The target is a bacterial DUF4387 domain-containing protein.

Target sequence: MRTVPLTELAAVIRSKNAGPYELTLDIIFKREADYLFLKEAGFFTRELFARLYGIAPDQVLNVVYFDPAAAVKATLVRPLVSGALGDTDIYGAQQHAPLLALQVPSPGSGS

Starting antibody Fv, numbered sequentially along each chain: VH: QVQLVQSGAEVKKPGASVKVSCKASGYNFKYDAMHWVRQAPGQGLEWMGYIFPLLGRTKYNEKFKGKATMTSDTSASTAYMELSSLRSDDTAVYYCARQQLFESYFDYWGQGTTVTVSS VL: DIVMTQSPSTLSASVGDRVTITCKASQSIYKYLAWYQQKPGKAPKLLISDATTLQSGVPSRFSGSGSGTEFTLTISSLQPDDFATYFCQQDLNSRSTFGQGTKLEIK

Predicted complex (target, then binder):
């Protein structure tokens, strides 16, 4: 199965603070077919996001597939308390950056 | 303050069409799904379908495929539902309702638009 | 389609009574059940989301319970303002279905 960058398939990749202790990651796909392929494959899991963010799987609180928007949300325990000295805004790190390098299987790839 | 304001009541003859509007305010219109729900007189709620404005993606209840057409204008923050080939049993109140991205429920509803189809 | 069956269809009760409305799904919908109140001539109003989460501004006498296939809306002490029709709704697979409704009438 060939892979492509997630950025090729996604219309939106973003992160949001979900209160002081949680970070949400939204992925909205350009095409329903790509979303449904990845959903049926179970590609987005707690374990995947845990590996991408270097956290334990139980620190990924949920992974939600949302068909109307062809979208996936992951909610993580925020590694740092919002507003603390270690806050990513203080250090300038992008909170969705690990998703920008993610490779995903593509429908219609030769095999 | 989220608000959904629908167009006014319509009286139509059989065979005509009608286009109901639902103007949204107080949130980012393109990121939330807009559902349409009908309620015939004295009856329950019947889901018709939705549009996701960012992508123009629609899904229809099979009963309304070919009858209803759902569209949106993101620059006007307005969803539309058009009913074609009206029959007397299309007489109902039609609601728009917002499903916030990733939620499984409709948190805000328009006031409803009464469509009456009579000869 | 996932069929949502409410019981009872009509419920008569007095102010101050504890009332219970049940909603059954034809297959598991996990926690993805909402309750709505509708008064004559008005749009439905969301009361409870995700089976148990009370919406802001909804009186605390309303509560929801259940998961899987059986769900309950409870009004602990019925008030005159609670005369309405109540609907449950599922949206597990992006294809919403509603229960047929329960009309709550005061004796």
């Amino acid at each position: 199965m060939r892979t492509v960058p997630l950025t090729e398939l996604a219309a939106v990749i973003r992160s949001k603070n979900a209160g002081p202790y949680e970070l949400t990651l939204d992925i909205i796909f350009k095409r329903e077919a790509d979303y449904l392929f990845l959903k049926e494959a179970g590609f987005f899991t707690r374990e995947l996001f845990a590996r991408l963010y270097g956290i334990a799987p139980d620190q990924v609180l949920n992974v939600v597939y949302f068909d109307p928007a062809a979208a996936v949300k992951a909610t993580l325990v925020r590694p740092l308390v919002s507003g603390a000295l270690g806050d990513t805004d203080i250090y300038g790190a992008q909170q969705h950056a690990p998703l920008l390098a993610l490779q995903v299987p593509s429908p219609g790839s030769g095999s | 303050q989220v608000q959904l304001v629908q167009s006014g009541a319509e009286v139509k003859k059989p065979g005509a069409s009608v286009k109901v509007s639902c103007k949204a305010s107080g949130y980012n219109f393109k990121y939330d799904a807009m559902h349409w729900v009908r309620q015939a007189p004295g009856q329950g709620l019947e889901w018709m379908g939705y549009i996701f404005p960012l992508l123009g993606r629609t899904k229809y209840n099979e009963k309304f495929k070919g009858k209803a057409t759902m569209t949106s204008d993101t620059s006007a923050s307005t969803a539309y539902m058009e009913l074609s080939s009206l029959r007397s049993d299309d007489t109902a109140v039609y609601y728009c309702a917002r499903q916030q991205l990733f939620e499984s429920y409709f948190d805000y509803w328009g006031q409803g638009t009464t469509v009456t189809v009579s000869s | 389609d996932i069929v949502m069956t409410q019981s009872p269809s009509t419920l008569s009760a007095s102010v101050g009574d504890r009332v219970t409305i049940t909603c059954k799904a034809s297959q598991s919908i996990y926690k993805y059940l909402a309750w709505y109140q509708q008064k004559p001539g008005k749009a439905p109003k969301l009361l409870i989301s995700d089976a148990t989460t009370l919406q802001s501004g909804v009186p605390s006498r309303f509560s929801g319970s259940g998961s899987g296939t059986e769900f309950t809306l409870t009004i602990s002490s019925l008030q005159p303002d609670d005369f309405a029709t109540y609907f449950c709704q599922q949206d597990l697979n992006s294809r919403s279905t509603f229960g047929q409704g329960t009309k709550l009438e005061i004796k």

All structures and effects on binding described here are computed, not measured.

## Variant 1: heavy-chain D32E

Heavy-chain D32E has a negative predicted effect relative to the starting design, which remains the reference. Asp32, in CDR-H1, makes no steady contact with the target, yet with the longer glutamate the antibody cannot be placed confidently. The contacts do not explain this result.

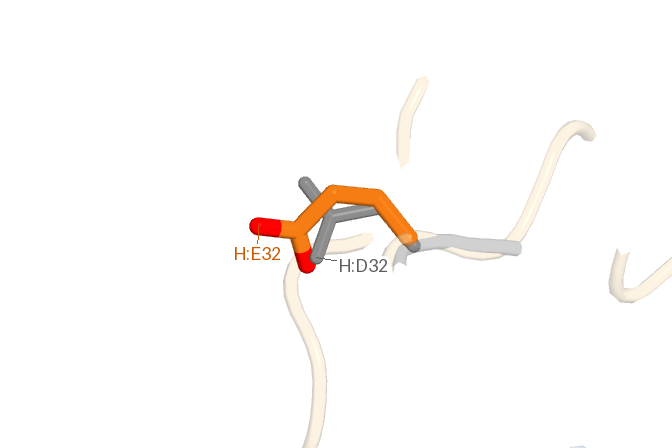
Heavy-chain D32E is shown with the old side chain in gray and the new in orange; target residues, blue in other close-ups, are too distant to be drawn. In every panel, a dashed line is a polar contact in that particular model; a bond that most other predictions lack is treated as absent in the text.

## Variant 2: heavy-chain Q99Y and F102Y

Together, heavy-chain Q99Y and F102Y have a strongly negative predicted effect. Both original CDR-H3 residues rest against target Phe66, and heavy-chain Phe102 also meets target Asp26, Ala71, Val72 and Lys73. The variant yields no reliable complex. Extra bulk at 99 or an added hydroxyl at 102 may disturb this packing, but the two changes cannot be separated.

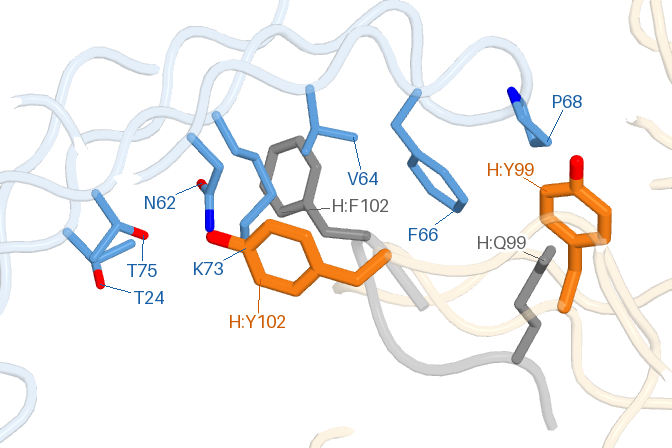
Heavy-chain Q99Y and F102Y are shown with target residues including Val64, Phe66, Pro68 and Lys73.

## Variant 3: heavy-chain R57F

The predicted effect of heavy-chain R57F is positive, and this variant becomes the reference. Arg57, in CDR-H2, lies against target Glu32, forms a salt bridge with it and donates hydrogen bonds to the backbone of target Asp67 and Pro68. Phenylalanine gives up these polar interactions and sits against target Arg31, Ala69 and Ala70.

The two alanines and the aliphatic part of the target's arginine offer a plausible surface for an aromatic ring. Covering it may be worth more than the lost polar bonds, which must compete with water.

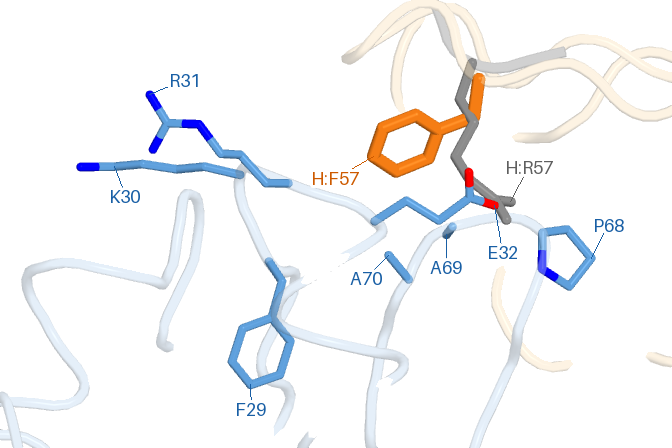
Heavy-chain R57F is shown with target Phe29 to Glu32 and Pro68 to Ala70.

## Variant 4: heavy-chain F102H

For heavy-chain F102H, the predicted effect is strongly negative. In the reference, this CDR-H3 phenylalanine lies across target strand residues Asp26, Phe66, Ala71, Val72 and Lys73; with histidine, the binding arrangement is uncertain. Histidine keeps a flat ring but is smaller and more polar, which suggests that the site depends on a broad nonpolar face.

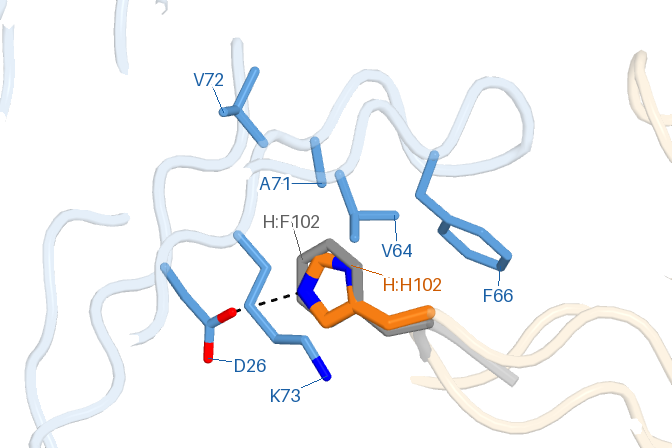
Heavy-chain F102H appears beside target Asp26, Val64, Phe66 and Ala71 to Lys73.

## Variant 5: heavy-chain L55Y

Heavy-chain L55Y produces a large negative predicted effect. Leu55, in CDR-H2, contacts target Lys30 in the reference, probably along the lysine's nonpolar stretch. The tyrosine variant has no dependable placement on the target. Its larger, rigid ring may be hard to accommodate beside this target loop.

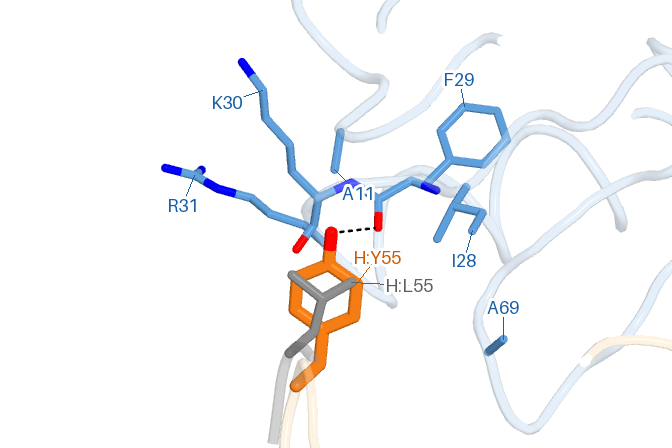
Heavy-chain L55Y is drawn with target Ala11, Ile28 to Arg31 and Ala69.

## Variant 6: heavy-chain F52M

With heavy-chain F52M, the predicted effect is negative. Phe52, in CDR-H2, rests on target Pro68 and Ala69, and methionine reaches the same two residues, so the contacts alone do not explain the loss. A rigid ring may cover the proline better than a flexible chain does, and it gives up less freedom of motion in doing so.

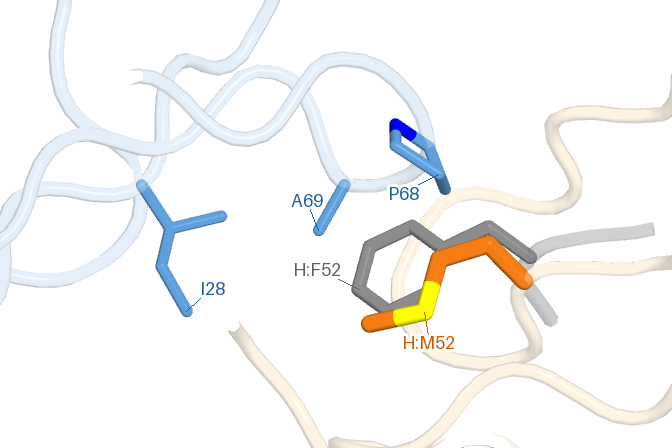
Heavy-chain F52M is shown beside target Ile28, Pro68 and Ala69.

## Variant 7: heavy-chain F57K

The change to lysine, heavy-chain F57K, has a strongly negative predicted effect. It removes the ring that meets target Arg31, Ala69 and Ala70, and no trustworthy complex emerges. Lysine restores the charge of the original arginine, so charge alone appears insufficient here. It has neither phenylalanine's ring nor arginine's flat, hydrogen-bonding guanidinium group.

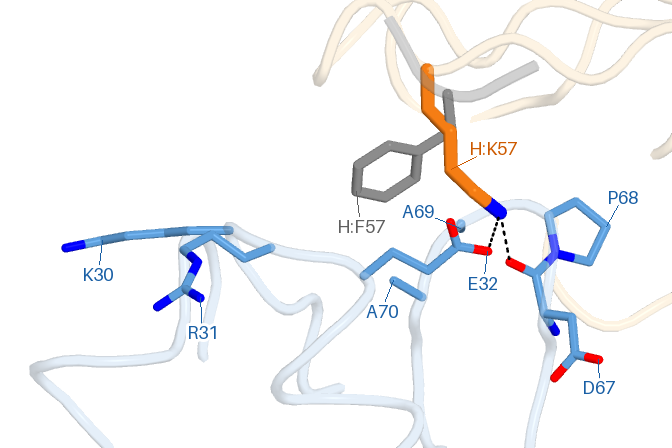
Heavy-chain F57K appears with target Lys30 to Glu32 and Asp67 to Ala70.

## Variant 8: heavy-chain F52L

Heavy-chain F52L is strongly negative in its predicted effect. Phenylalanine covers target Pro68 and Ala69, whereas the leucine variant cannot be positioned with confidence. Hydrophobicity therefore seems insufficient. Branched leucine may lack the reach or shape that lets phenylalanine, and to a lesser degree methionine, fit this loop.

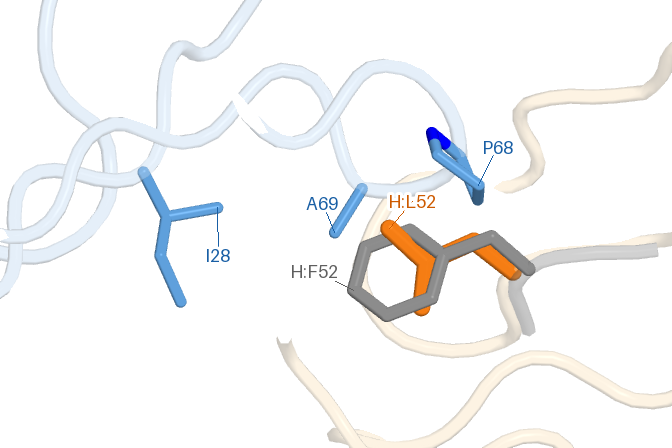
Heavy-chain F52L is drawn next to target Ile28, Pro68 and Ala69.

## Variant 9: heavy-chain F52S

For heavy-chain F52S, the predicted effect is large and negative. The ring against target Pro68 and Ala69 gives way to a small polar side chain, and the modelled complex becomes unreliable. Serine is probably too short to fill the space, and its hydroxyl offers little to these nonpolar side chains.

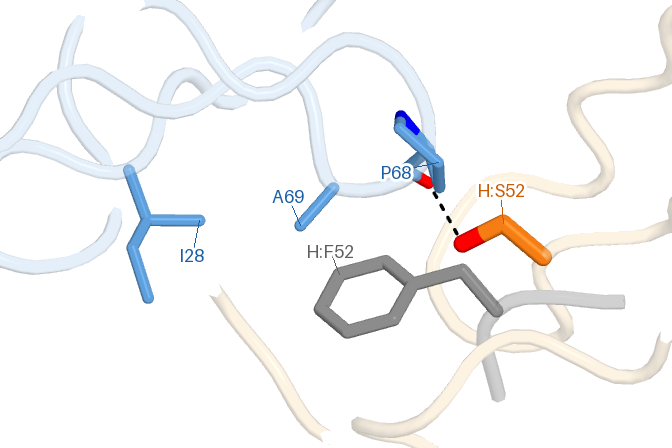
Heavy-chain F52S is shown with target Ile28, Pro68 and Ala69.

## Variant 10: heavy-chain F52T

Heavy-chain F52T also has a strongly negative predicted effect. No well-defined arrangement replaces the packing against target Pro68 and Ala69. Threonine's extra methyl group, relative to serine, apparently cannot make up for the missing ring. The four single changes at this position point to a need for both size and a flat nonpolar surface.

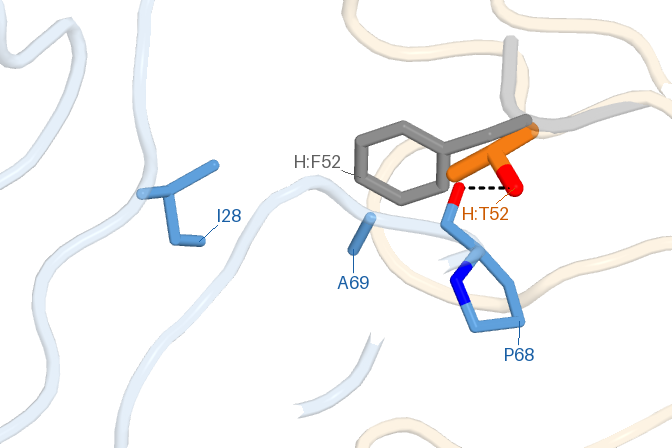
Heavy-chain F52T appears alongside target Ile28, Pro68 and Ala69.

## Variant 11: heavy-chain Y31A and L55I

Combining heavy-chain Y31A and L55I gives a strongly negative predicted effect. In the reference, Tyr31 of CDR-H1 contacts target Ile28, and Leu55 of CDR-H2 contacts target Lys30. One change removes a ring and the other moves a branch point, and the antibody's position is left in doubt. This variant alone cannot show which matters.

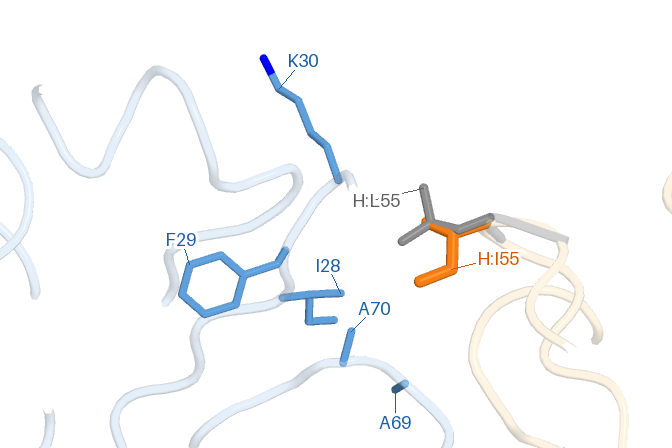
Heavy-chain L55I is shown with target Ile28 to Lys30, Ala69 and Ala70.

## Variant 12: heavy-chain L55I

On its own, heavy-chain L55I has a strongly negative predicted effect. Leucine lies against target Lys30, while its isomer gives no reliable complex. Isoleucine branches closer to the backbone, so the site probably depends on side-chain shape. This change is enough to account for a large loss in variant 11, leaving the effect of heavy-chain Y31A unknown.

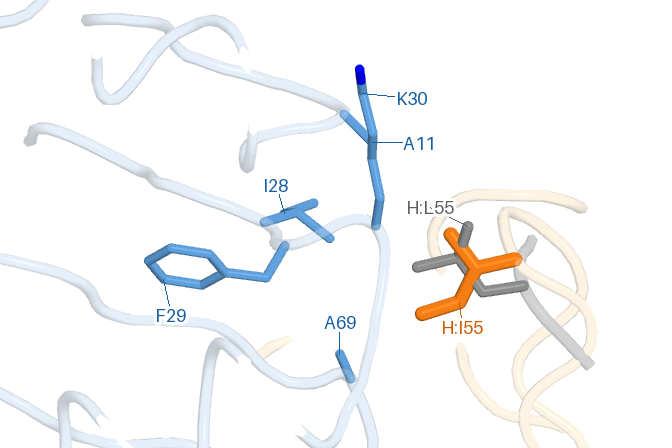
Heavy-chain L55I is drawn with target Ala11, Ile28 to Lys30 and Ala69.

## Variant 13: heavy-chain F52D and L101F

The predicted effect of heavy-chain F52D with L101F is strongly negative. Heavy-chain Phe52 normally meets target Pro68 and Ala69, and Leu101 of CDR-H3 meets target Phe66; the variant's contacts cannot be assigned confidently. A short, charged aspartate is a likely liability, given the other results at 52, but neither change is tested alone.

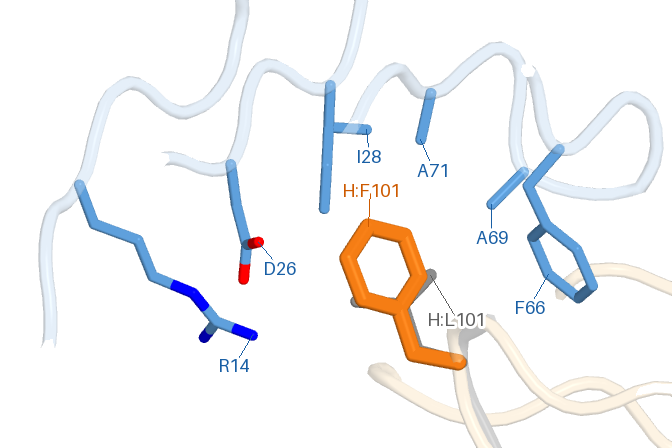
Heavy-chain L101F, with the variant overlaid on the reference pose, is shown near target Arg14, Asp26, Ile28, Phe66, Ala69 and Ala71.

## Variant 14: heavy-chain L55R

Heavy-chain L55R carries a large negative predicted effect. The leucine beside target Lys30 becomes a long cationic residue, and no convincing placement results. Repulsion from target Lys30 and Arg31 could contribute. However, uncharged tyrosine and isoleucine also fare badly, so loss of leucine's particular fit is the simpler inference.

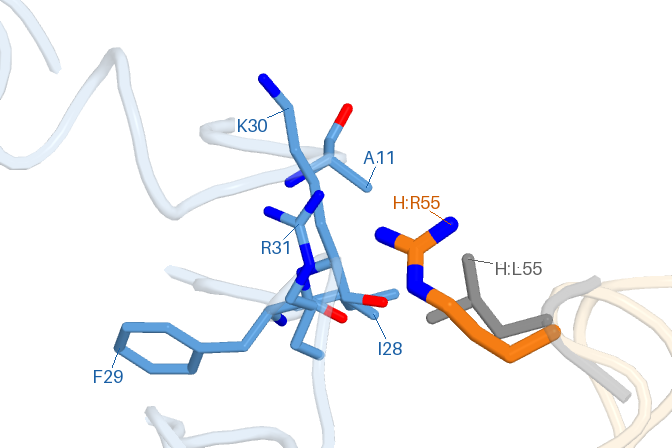
Heavy-chain L55R, superimposed on the reference pose, appears with target Ala11 and Ile28 to Arg31.

## Variant 15: heavy-chain Q100Y and light-chain S94R

Pairing heavy-chain Q100Y with light-chain S94R has a strongly negative predicted effect. Gln100 of CDR-H3 only grazes target Phe66, and Ser94 of CDR-L3 sits against target Pro68. With both side chains enlarged, the complex is poorly defined. Crowding is a possible cause, although it cannot be traced to either position.

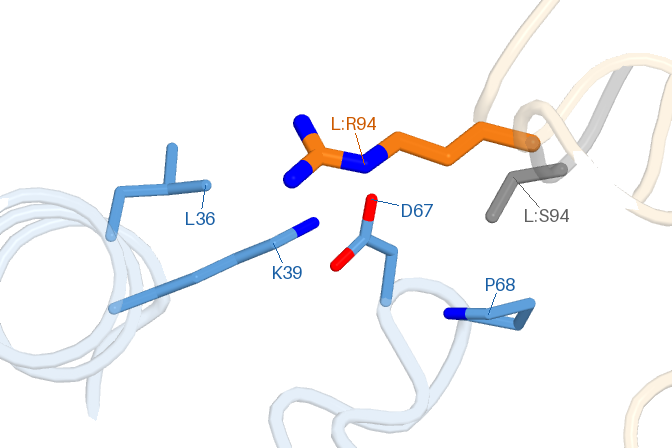
Light-chain S94R, placed on the reference pose, is shown with target Leu36, Lys39, Asp67 and Pro68.

## Variant 16: heavy-chain F57V

For heavy-chain F57V, the predicted effect is strongly negative. Phenylalanine spans target Arg31, Ala69 and Ala70, whereas valine leaves the binding geometry unresolved. Valine is nonpolar but probably too short to bridge these two target segments. Together with the lysine and arginine results, this suggests a preference for a large, flat side chain, ideally a nonpolar one.

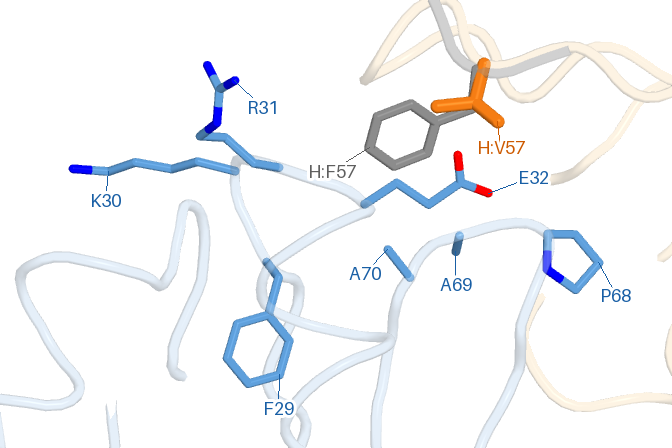
Heavy-chain F57V is drawn with target Phe29 to Glu32 and Pro68 to Ala70.

## Variant 17: light-chain S94G

Light-chain S94G has a positive predicted effect and joins heavy-chain R57F in the reference. Serine rests against target Pro68, while glycine only brushes it. Contacts appear elsewhere: heavy-chain Phe57 now reaches target Lys30, and heavy-chain Lys59 forms a salt bridge with target Glu32. Removing the side chain, or freeing the CDR-L3 backbone, may let the heavy chain settle more closely onto the target.

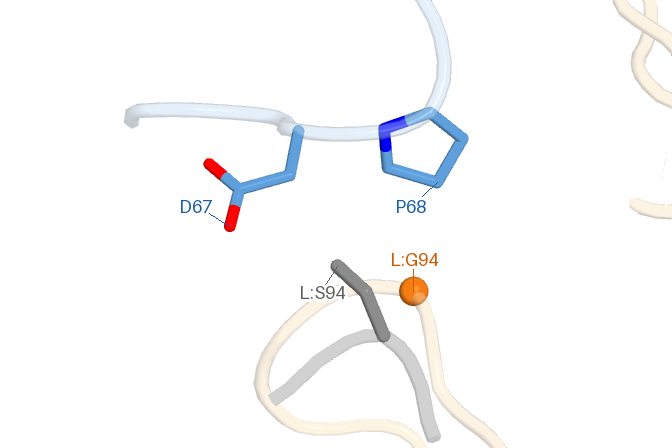
Light-chain S94G is shown beside target Asp67 and Pro68.

## Variant 18: heavy-chain A33V and light-chain Y30K

Together, heavy-chain A33V and light-chain Y30K have a strongly positive predicted effect, and both enter the reference. Ala33 of CDR-H1 makes only marginal contact with target Pro68, whereas valine engages both target Phe66 and Pro68. Its two extra methyl groups plausibly fill a gap against these nonpolar rings.

Light-chain position 30, in CDR-L1, has no persistent target contact as either tyrosine or lysine. The valine offers the more visible explanation, but no variant isolates it, so the gain belongs to the pair.

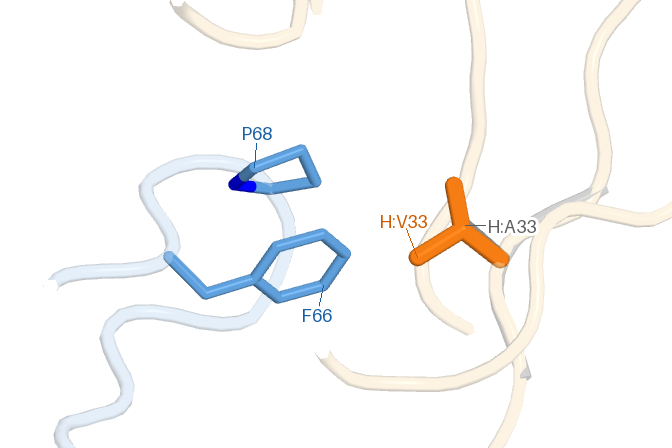
Heavy-chain A33V appears next to target Phe66 and Pro68.

## Final design

The best design overall is variant 18, which carries heavy-chain A33V and R57F with light-chain Y30K and S94G. Relative to the starting design, the predicted effect is strongly positive, and the interface is modelled with confidence.

Final sequence: VH: QVQLVQSGAEVKKPGASVKVSCKASGYNFKYDVMHWVRQAPGQGLEWMGYIFPLLGFTKYNEKFKGKATMTSDTSASTAYMELSSLRSDDTAVYYCARQQLFESYFDYWGQGTTVTVSS VL: DIVMTQSPSTLSASVGDRVTITCKASQSIKKYLAWYQQKPGKAPKLLISDATTLQSGVPSRFSGSGSGTEFTLTISSLQPDDFATYFCQQDLNGRSTFGQGTKLEIK

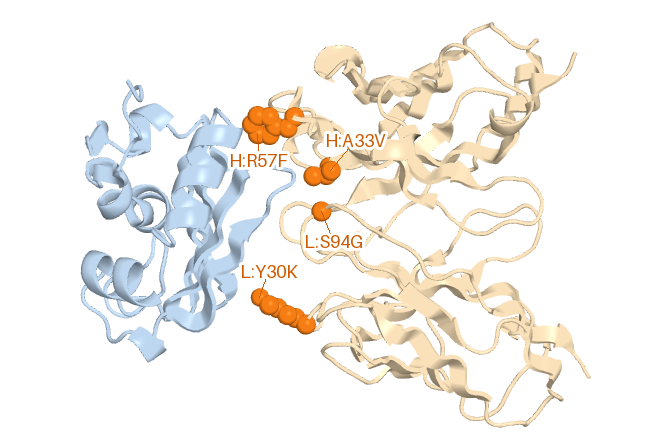
The whole final complex is shown with the target in pale blue, the antibody in pale orange and the side chains that differ from the start as orange spheres.

## What the target wants from a binder

The predictions favor a largely nonpolar heavy-chain surface fitted around target Phe66, Pro68 and Ala69. In the final design, heavy-chain Val33, Gln99, Leu101 and Phe102 surround target Phe66, and heavy-chain Val33 and Tyr50 cover target Pro68. Heavy-chain Leu54 rests on target Ile28, and heavy-chain Leu55 meets target Ala11 and Lys30.

Phenylalanine is preferred over every alternative tried at three heavy-chain positions. Phe52 ends up against target Ile28 and Ala69, Phe57 links target Lys30 to Glu32 with Ala69 and Ala70, and Phe102 covers the target strands bearing Asp26, Phe66 and Ala71 to Lys73. Heavy-chain position 55 favors leucine's specific shape, and light-chain position 94 favors glycine over serine. Valine at heavy-chain 33 is favored in combination with lysine at light-chain 30.

The predictions argue against smaller, more polar or charged replacements for the three rings, and against tyrosine, isoleucine or arginine at heavy-chain 55. Added bulk at heavy-chain 99 to 101 or light-chain 94 is suspect, though tested only in paired changes. Even conservative changes can be costly, including heavy-chain D32E, where there is no steady contact to lose. Overall, predicted binding to this target favors closely matched nonpolar shapes, and hydrophobicity alone is not enough.